Scientist: What surface of the target does the binder cover?

Colleague: A largely hydrophobic patch of strands, loops and helices on an excisionase-family DNA binding domain from Oscillospiraceae. All the structures and binding effects here are predicted by computer, not measured at the bench.

Scientist: The target sequence is MKFKPNDYFLKQYPDLLNTKEVGEILRISTKTVCKMIHEGEIKAFSVARKTLVPKVYLLQYIYGKDAPKIDDLVKIYGGEK

The starting design, an 80-residue minibinder, is SNEGELLSEDELEEQILEAIDQVMRLLDKNKPEEAFEYMRKKFKELYKNASPEYYKLLEEARKVGKFLIIMHILRKKAEQ

Folding the sequences together gives this model.
Amino acid sequence: MKFKPNDYFLKQYPDLLNTKEVGEILRISTKTVCKMIHEGEIKAFSVARKTLVPKVYLLQYIYGKDAPKIDDLVKIYGGEK
Amino acid sequence: SNEGELLSEDELEEQILEAIDQVMRLLDKNKPEEAFEYMRKKFKELYKNASPEYYKLLEEARKVGKFLIIMHILRKKAEQ
């Protein structure tokens, strides 16, 4: 079975998360989320003084090797033009 | 404006954030094809106006934008 984002337990959250939302999902403080991002444990996209967490990066943290990779999703769903 | 002049890091990052926001607005209107086309045009312009030292940032931003569109498509498929 292929990964089905939003079908299981992150359905109520948007595809691009802020650090507060990540903390709510993981049940940890926003401060801890920021520390984990700074240390590279959770991937994030920092731009214009904002820290944005694509849901797929959070899923990669949660599921590790079983999580979908963005490049694979692009090949399957985004490259068929 | 001044052709050939490159964006500062701050200007580039603000334009990246605006591009991501525009993708999300298009997806809120359920227009993933337009979001893909917007991404293509916008990032072609950003690469033209960015110093090569920011190309890795632009590639990551492009992946984030494409991910948002793909997740939208997958969500809509799952809702059927």
């Amino acid at each position: 079975m292929k990964f089905k984002p939003n079908d299981y337990f992150l359905k109520q959250y948007p595809d691009l998360l802020n650090t507060k939302e990540v903390g709510e999902i993981l049940r940890i403080s926003t401060k801890t989320v920021c520390k984990m991002i700074h240390e590279g444990e959770i991937k994030a996209f920092s731009v214009a003084r904002k820290t944005l967490v694509p849901k797929v990066y959070l899923l990669q943290y949660i599921y590790g090797k079983d999580a979908p990779k963005i490049d694979d999703l692009v090949k399957i769903y985004g490259g068929e033009k | 404006s001044n052709e050939g002049e490159l964006l500062s890091e701050d200007e580039l990052e603000e334009q990246i954030l605006e591009a991501i926001d525009q993708v999300m607005r298009l997806l809120d209107k359920n227009k993933p094809e337009e979001a893909f086309e917007y991404m293509r045009k916008k990032f072609k312009e950003l690469y033209k106006n960015a110093s090569p030292e920011y190309y890795k940032l632009l590639e990551e931003a492009r992946k984030v934008g494409k991910f948002l569109i793909i997740m939208h498509i997958l969500r809509k498929k799952a809702e059927q």

How do they meet?

Colleague: The binder's first helix lies against target Leu16, Phe45, Val47 and Ala48. Its third runs from target Phe45 past Pro54 and Val56 to Tyr77, and forms a salt bridge with target Asp15.

Scientist: Each variant builds on the best design so far. What happens with methionine in place of Phe36 and alanine in place of Glu37, in the binder's second helix?

Colleague: Predicted affinity increases, so both mutations are kept. Neither original residue holds a steady contact. Ala37 makes none either, and Met36 only grazes target Glu80, so the contacts hardly explain the gain.

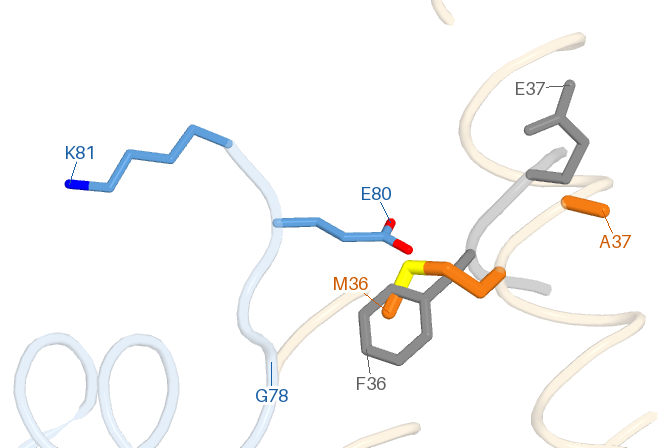
Binder Met36 and Ala37 with target Gly78, Glu80 and Lys81; old side chains are gray, new ones orange and target residues blue. Only one of the repeated predictions is pictured each time, with dashes for its possible hydrogen bonds; some don't hold up in repeat predictions, and the text doesn't count them.

Scientist: What about aspartate in place of Glu13, glycine in place of Val64 and methionine in place of Leu74?

Colleague: Predicted affinity decreases sharply, and the binder has no reliable placement. Before the change, binder Glu13 hydrogen-bonds to the backbone of target Ala48, Val64 touches target Phe45 and Pro54, and Leu74 meets target Tyr77. All three sites change together, so none can be singled out.

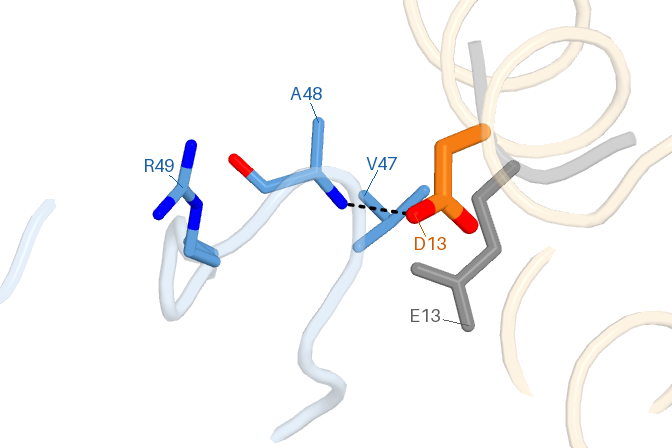
Aspartate in place of binder Glu13, with target Val47, Ala48 and Arg49.

Scientist: And tyrosine in place of Ile16, phenylalanine in place of Glu60 and tyrosine in place of Leu68?

Colleague: There is a large decrease in predicted affinity, with no trustworthy arrangement of the complex. Binder Ile16 and Glu60 originally rest on target Phe45, and Leu68 on target Asp15 and Leu16. Three added rings may crowd surfaces that already meet.

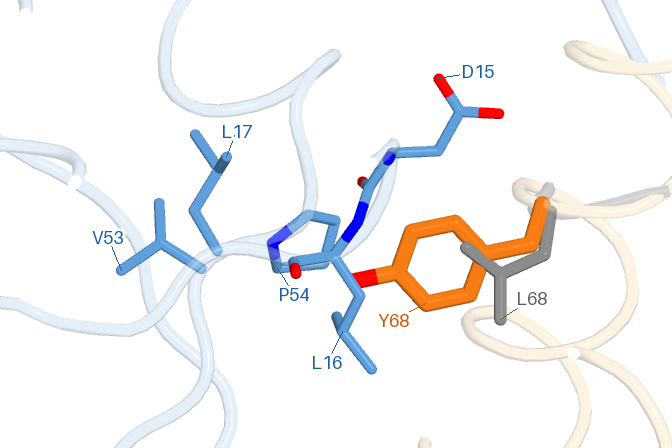
Tyrosine in place of binder Leu68, laid onto the earlier design's pose, with target Asp15, Leu16 and Pro54.

Scientist: How about lysine in place of Glu33 and leucine in place of Phe67?

Colleague: Predicted affinity increases, and both carry forward. Binder position 33 has no lasting contact either way. Phe67 lies against target Asp15, Pro54, Lys55 and Val56, whereas Leu67 meets target Val56, Tyr57, Ile70 and Val74. Binder Met71 also gains target Val56. The smaller leucine may settle better among these hydrophobic side chains, though its effect isn't isolated.

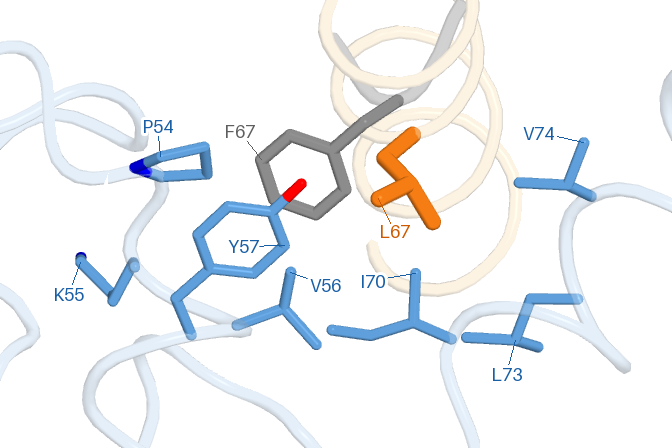
Leucine in place of binder Phe67, with target Val56, Tyr57, Ile70 and Val74.

Scientist: What comes of aspartate in place of Glu13, glutamine in place of Met71 and arginine in place of Ile73?

Colleague: An increase in predicted affinity makes this the best design so far. Binder Asp13 preserves the glutamate's contacts. Gln71 touches target Lys55 and Val56, where methionine touches Phe3 and Val56. Binder Ile73 has no steady partner, but Arg73 lies against target Tyr77 and hydrogen-bonds to the backbone of Tyr77 and Gly79, plausibly thanks to its reach and polar tip. The binder also shifts, bringing its Lys33 to target Lys81, Met36 to target Glu80 and Leu67 to target Pro54.

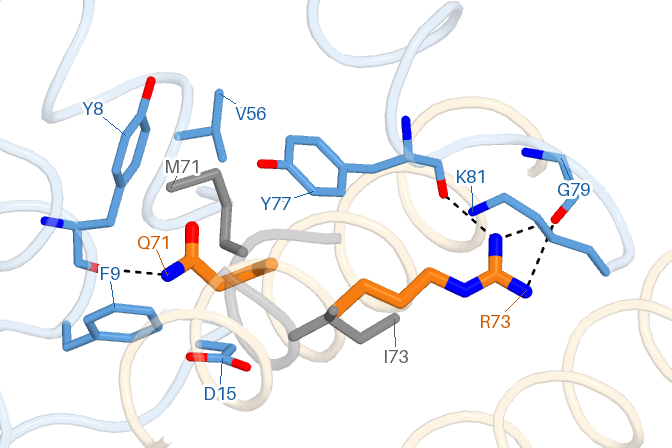
Binder Gln71 and Arg73, replacing methionine and isoleucine, with target Val56, Tyr77 and Gly79.

Scientist: What about arginine in place of Leu57, glutamine in place of Lys66 and leucine in place of Arg75?

Colleague: Predicted affinity decreases steeply. Binder Arg57 only skims target Phe45, which leucine sits against, and Gln66 loses target Val74. Leu75 gives up target Phe9 and the salt bridge to Asp15, merely brushing Pro5. Binder Arg73 also loses target Tyr77. Leaving that aspartate without its partner may contribute, but the losses are widespread.

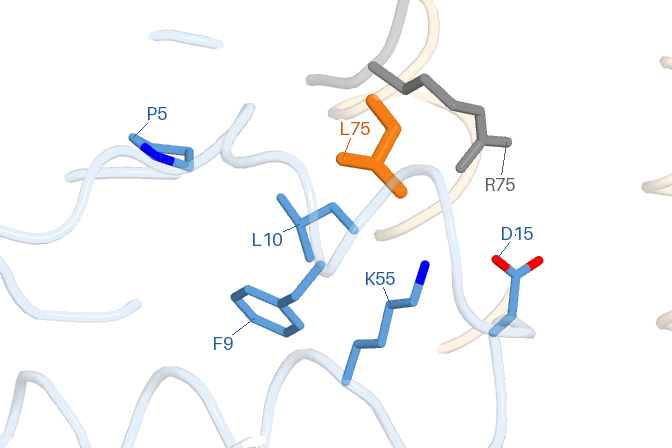
Leucine in place of binder Arg75, with target Pro5, Phe9 and Asp15.

Scientist: And glycine in place of Val64 by itself?

Colleague: The decrease in predicted affinity is large. Binder Val64 fits against target Leu16, Phe45 and Pro54, while glycine scarcely reaches the latter two. Binder Ile16, Lys33 and Met36 lose contacts too, although Lys66 gains a salt bridge to target Glu80. With these neighbours, removing the side chain probably leaves a gap that nothing offsets.

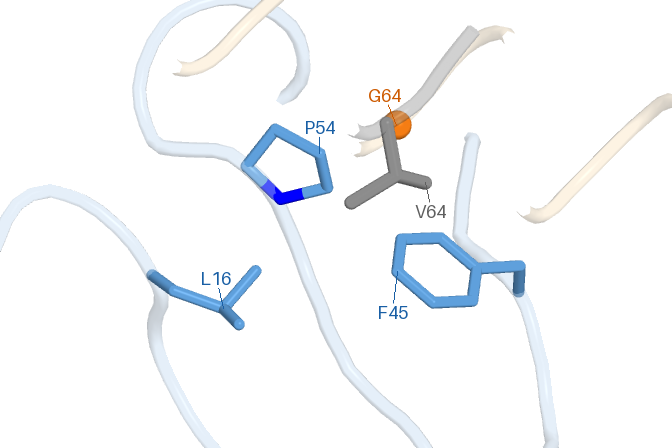
Glycine in place of binder Val64, with target Leu16, Phe45 and Pro54.

Scientist: What do phenylalanine in place of Met36, lysine in place of Leu67 and methionine in place of Arg73 do?

Colleague: Predicted affinity decreases greatly, and the binder's position becomes uncertain. Binder Met36 otherwise touches target Gly78 and Glu80. Lysine would bring a charge to Leu67's spot among target Pro54, Tyr57 and Ile70, and methionine cannot reproduce Arg73's hydrogen bonds. Either could be costly.

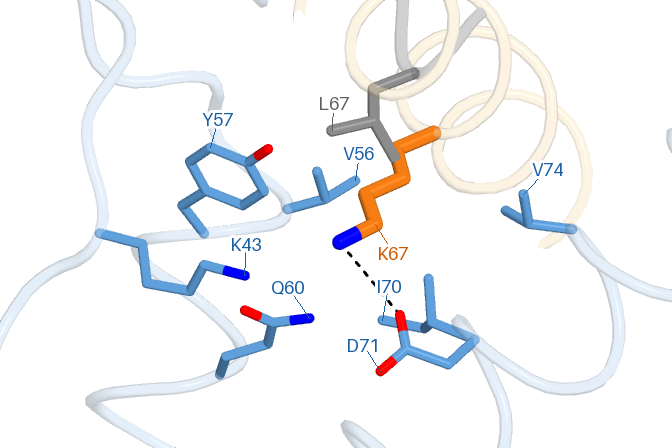
Lysine in place of binder Leu67, with target Val56, Tyr57, Ile70 and Val74.

Scientist: How about tyrosine in place of Ile16, isoleucine in place of Met24 and phenylalanine in place of Gln71?

Colleague: Again predicted affinity decreases sharply, with no dependable binding mode. Beforehand, binder Ile16 contacts target Phe45 and Val47, Met24 contacts target Leu16, and Gln71 contacts target Lys55 and Val56. Both variants containing Tyr16 fare badly, suggesting limited room there, but neither tests it alone.

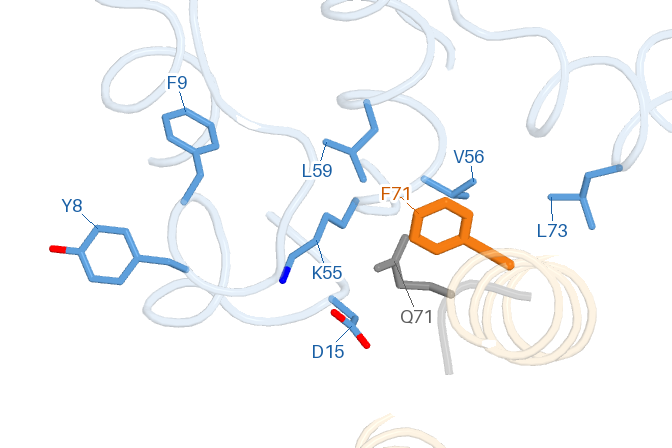
Phenylalanine in place of binder Gln71, with target Asp15, Lys55 and Val56.

Scientist: And tryptophan in place of Ile70, with methionine in place of Gln71?

Colleague: Predicted affinity decreases. Binder Met71 keeps glutamine's packing partners. Trp70 retains target Leu73 and Tyr77 but trades Val74 and Gly78 for Val56. The binder's second helix loses target Glu80 and Lys81, including a salt bridge from binder Arg40. The bulky ring may displace the target's tail.

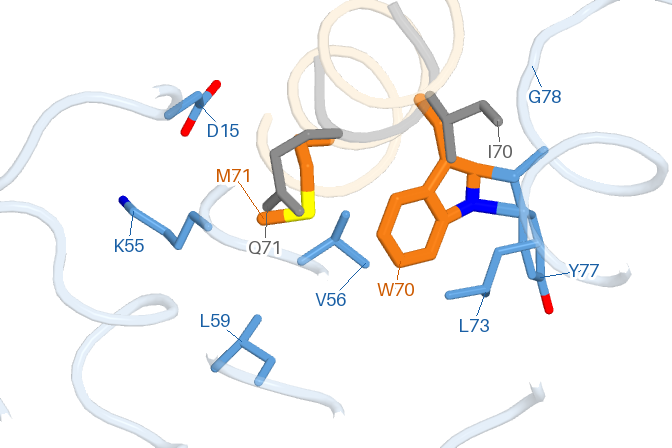
Binder Trp70 and Met71, replacing isoleucine and glutamine, with target Val56, Leu73, Tyr77 and Gly78.

Scientist: What about histidine in place of Lys66 and methionine in place of Leu68?

Colleague: The pair decreases predicted affinity. Binder His66 loses lysine's contact with target Val74, and Met68 keeps target Leu16 but loses Asp15. Lysine's length and leucine's branching may each fit these sites better.

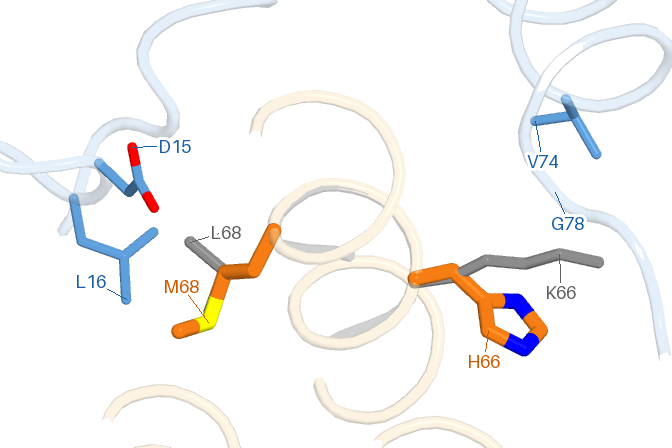
Binder Met68 and His66, replacing leucine and lysine, with target Asp15, Leu16 and Val74.

Scientist: What follows from tyrosine in place of Lys33 and phenylalanine in place of Ala78?

Colleague: A decrease in predicted affinity. Binder Tyr33 loses target Lys81, and Phe78 touches target Pro5 rather than alanine's partner, Phe9. Binder Met36 also lets go of target Glu80, and Arg73 of target Gly79. A looser hold on the tail may be the cost.

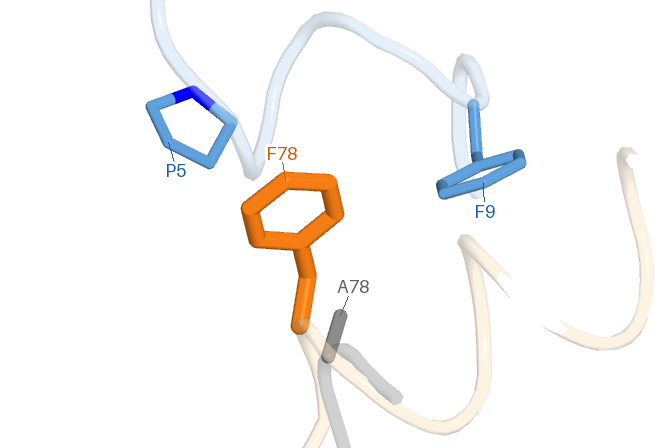
Phenylalanine in place of binder Ala78, with target Pro5 and Phe9.

Scientist: And methionine in place of Leu74 by itself?

Colleague: Predicted affinity increases, and the mutation stays. Binder Leu74 touches target Tyr8 and Tyr77, while methionine touches Phe3, Leu73 and Tyr77. Its longer, flexible chain probably reaches further into this hydrophobic cluster. Its earlier appearance in a poor variant says little about its own effect.

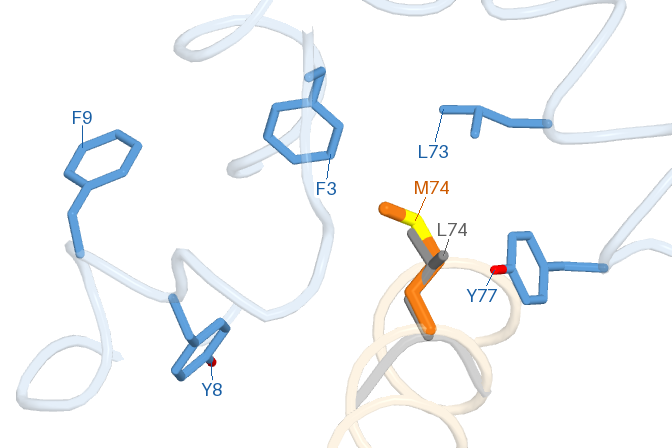
Methionine in place of binder Leu74, with target Phe3, Tyr8, Leu73 and Tyr77.

Scientist: What about phenylalanine in place of Met24, histidine in place of Leu57 and glycine in place of Val64?

Colleague: Together they increase predicted affinity, giving a new best design so far. Binder Phe24 keeps target Leu16, and His57 exchanges contact with target Phe45 for a hydrogen bond to the Ser46 backbone. Gly64 again hardly reaches valine's partners. Binder Ile16 and Glu60 lose target Phe45, and Leu17 loses target Lys50, while Met36 and Arg40 gain packing on the tail. Glycine alone is harmful in the earlier design, so the new neighbours may compensate for it.

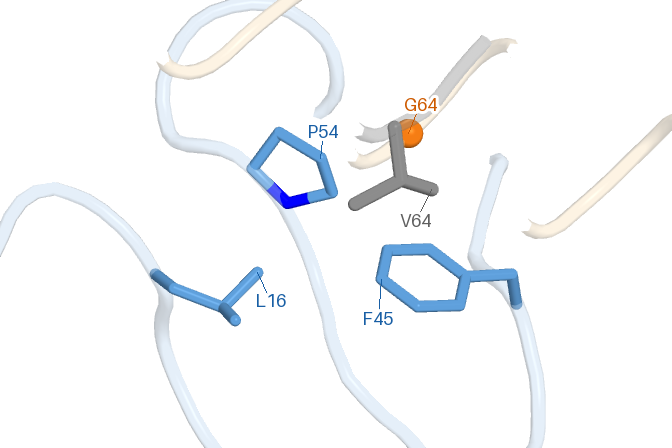
Glycine in place of binder Val64, with target Leu16, Phe45 and Pro54.

Scientist: How about proline in place of Leu17 and leucine in place of Arg40?

Colleague: Predicted affinity decreases a great deal. Binder Pro17 still touches target Val47, but Asp13 loses both Val47 and its hydrogen bond to target Ala48, perhaps because proline distorts the first helix. Binder Leu40 stays against target Glu80 but cannot form the salt bridge. Small packing gains elsewhere don't compensate.

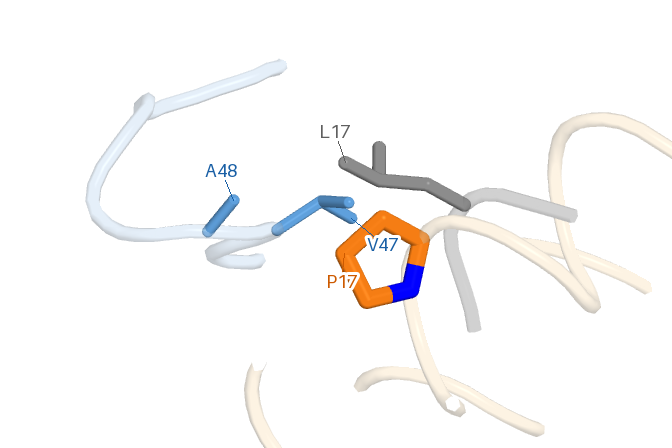
Proline in place of binder Leu17, with target Val47 and Ala48.

Scientist: And isoleucine in place of Arg73?

Colleague: That brings a large decrease in predicted affinity. Isoleucine still touches target Tyr77, but arginine's hydrogen bonds to the backbone of target Tyr77, Gly79 and Lys81 vanish. Binder Lys33, Met36 and Ile70 lose tail contacts too, suggesting that arginine holds the tail in position for them.

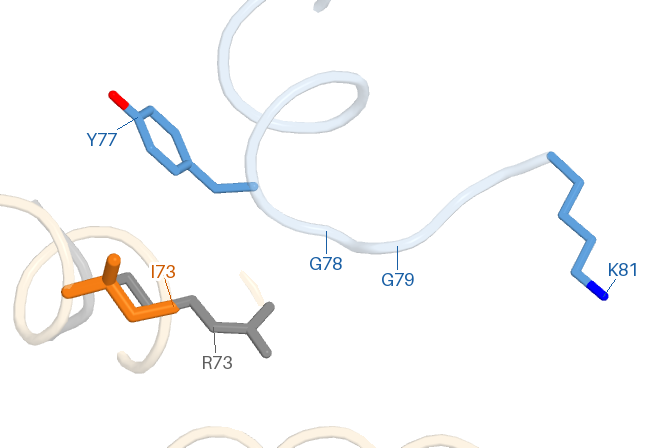
Isoleucine in place of binder Arg73, with target Tyr77, Gly79 and Lys81.

Scientist: Which design is best overall?

Colleague: The one that adds Phe24, His57 and Gly64. Its predicted affinity is far above the starting design's, and its interface is modelled with confidence. Its sequence is SNEGELLSEDELDEQILEAIDQVFRLLDKNKPKEAMAYMRKKFKELYKNASPEYYKHLEEARKGGKLLIIQHRMRKKAEQ

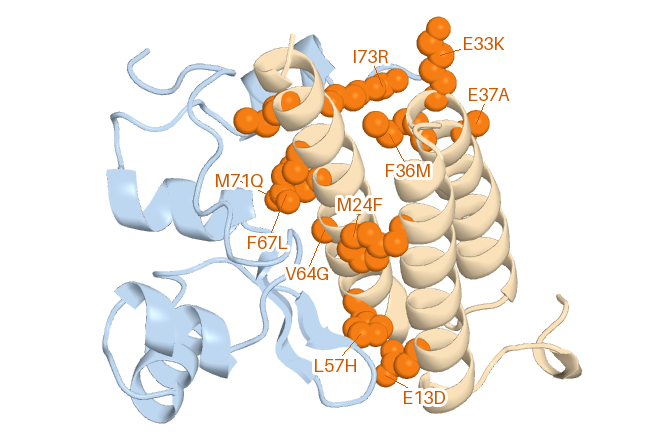
The final complex, with the target pale blue, the binder pale orange and side chains that differ from the start as orange spheres.

Scientist: So what does this target want from a binder?

Colleague: The predictions favor a hydrophobic centre with polar anchors around it. The clearest evidence, from single mutations, supports binder Arg73 on the backbone of the target's tail and Met74 against target Phe3, Leu73 and Tyr77. Aliphatic side chains at binder positions 16, 17, 20, 67, 68 and 70 cover the target's strand and helices.

With less direct evidence, they favor binder Asp13, His57 and Gln71 as hydrogen-bond partners for the target backbone, and binder Arg40 and Arg75 opposite target Glu80 and Asp15.

They disfavor losing those arginines and, judging from combined mutations, large rings at binder positions 16, 68 and 70, a charge at 67 and proline at 17. Position 64 depends on context: keep valine unless the surroundings change too, since glycine fares well only alongside Phe24, His57 and Met74.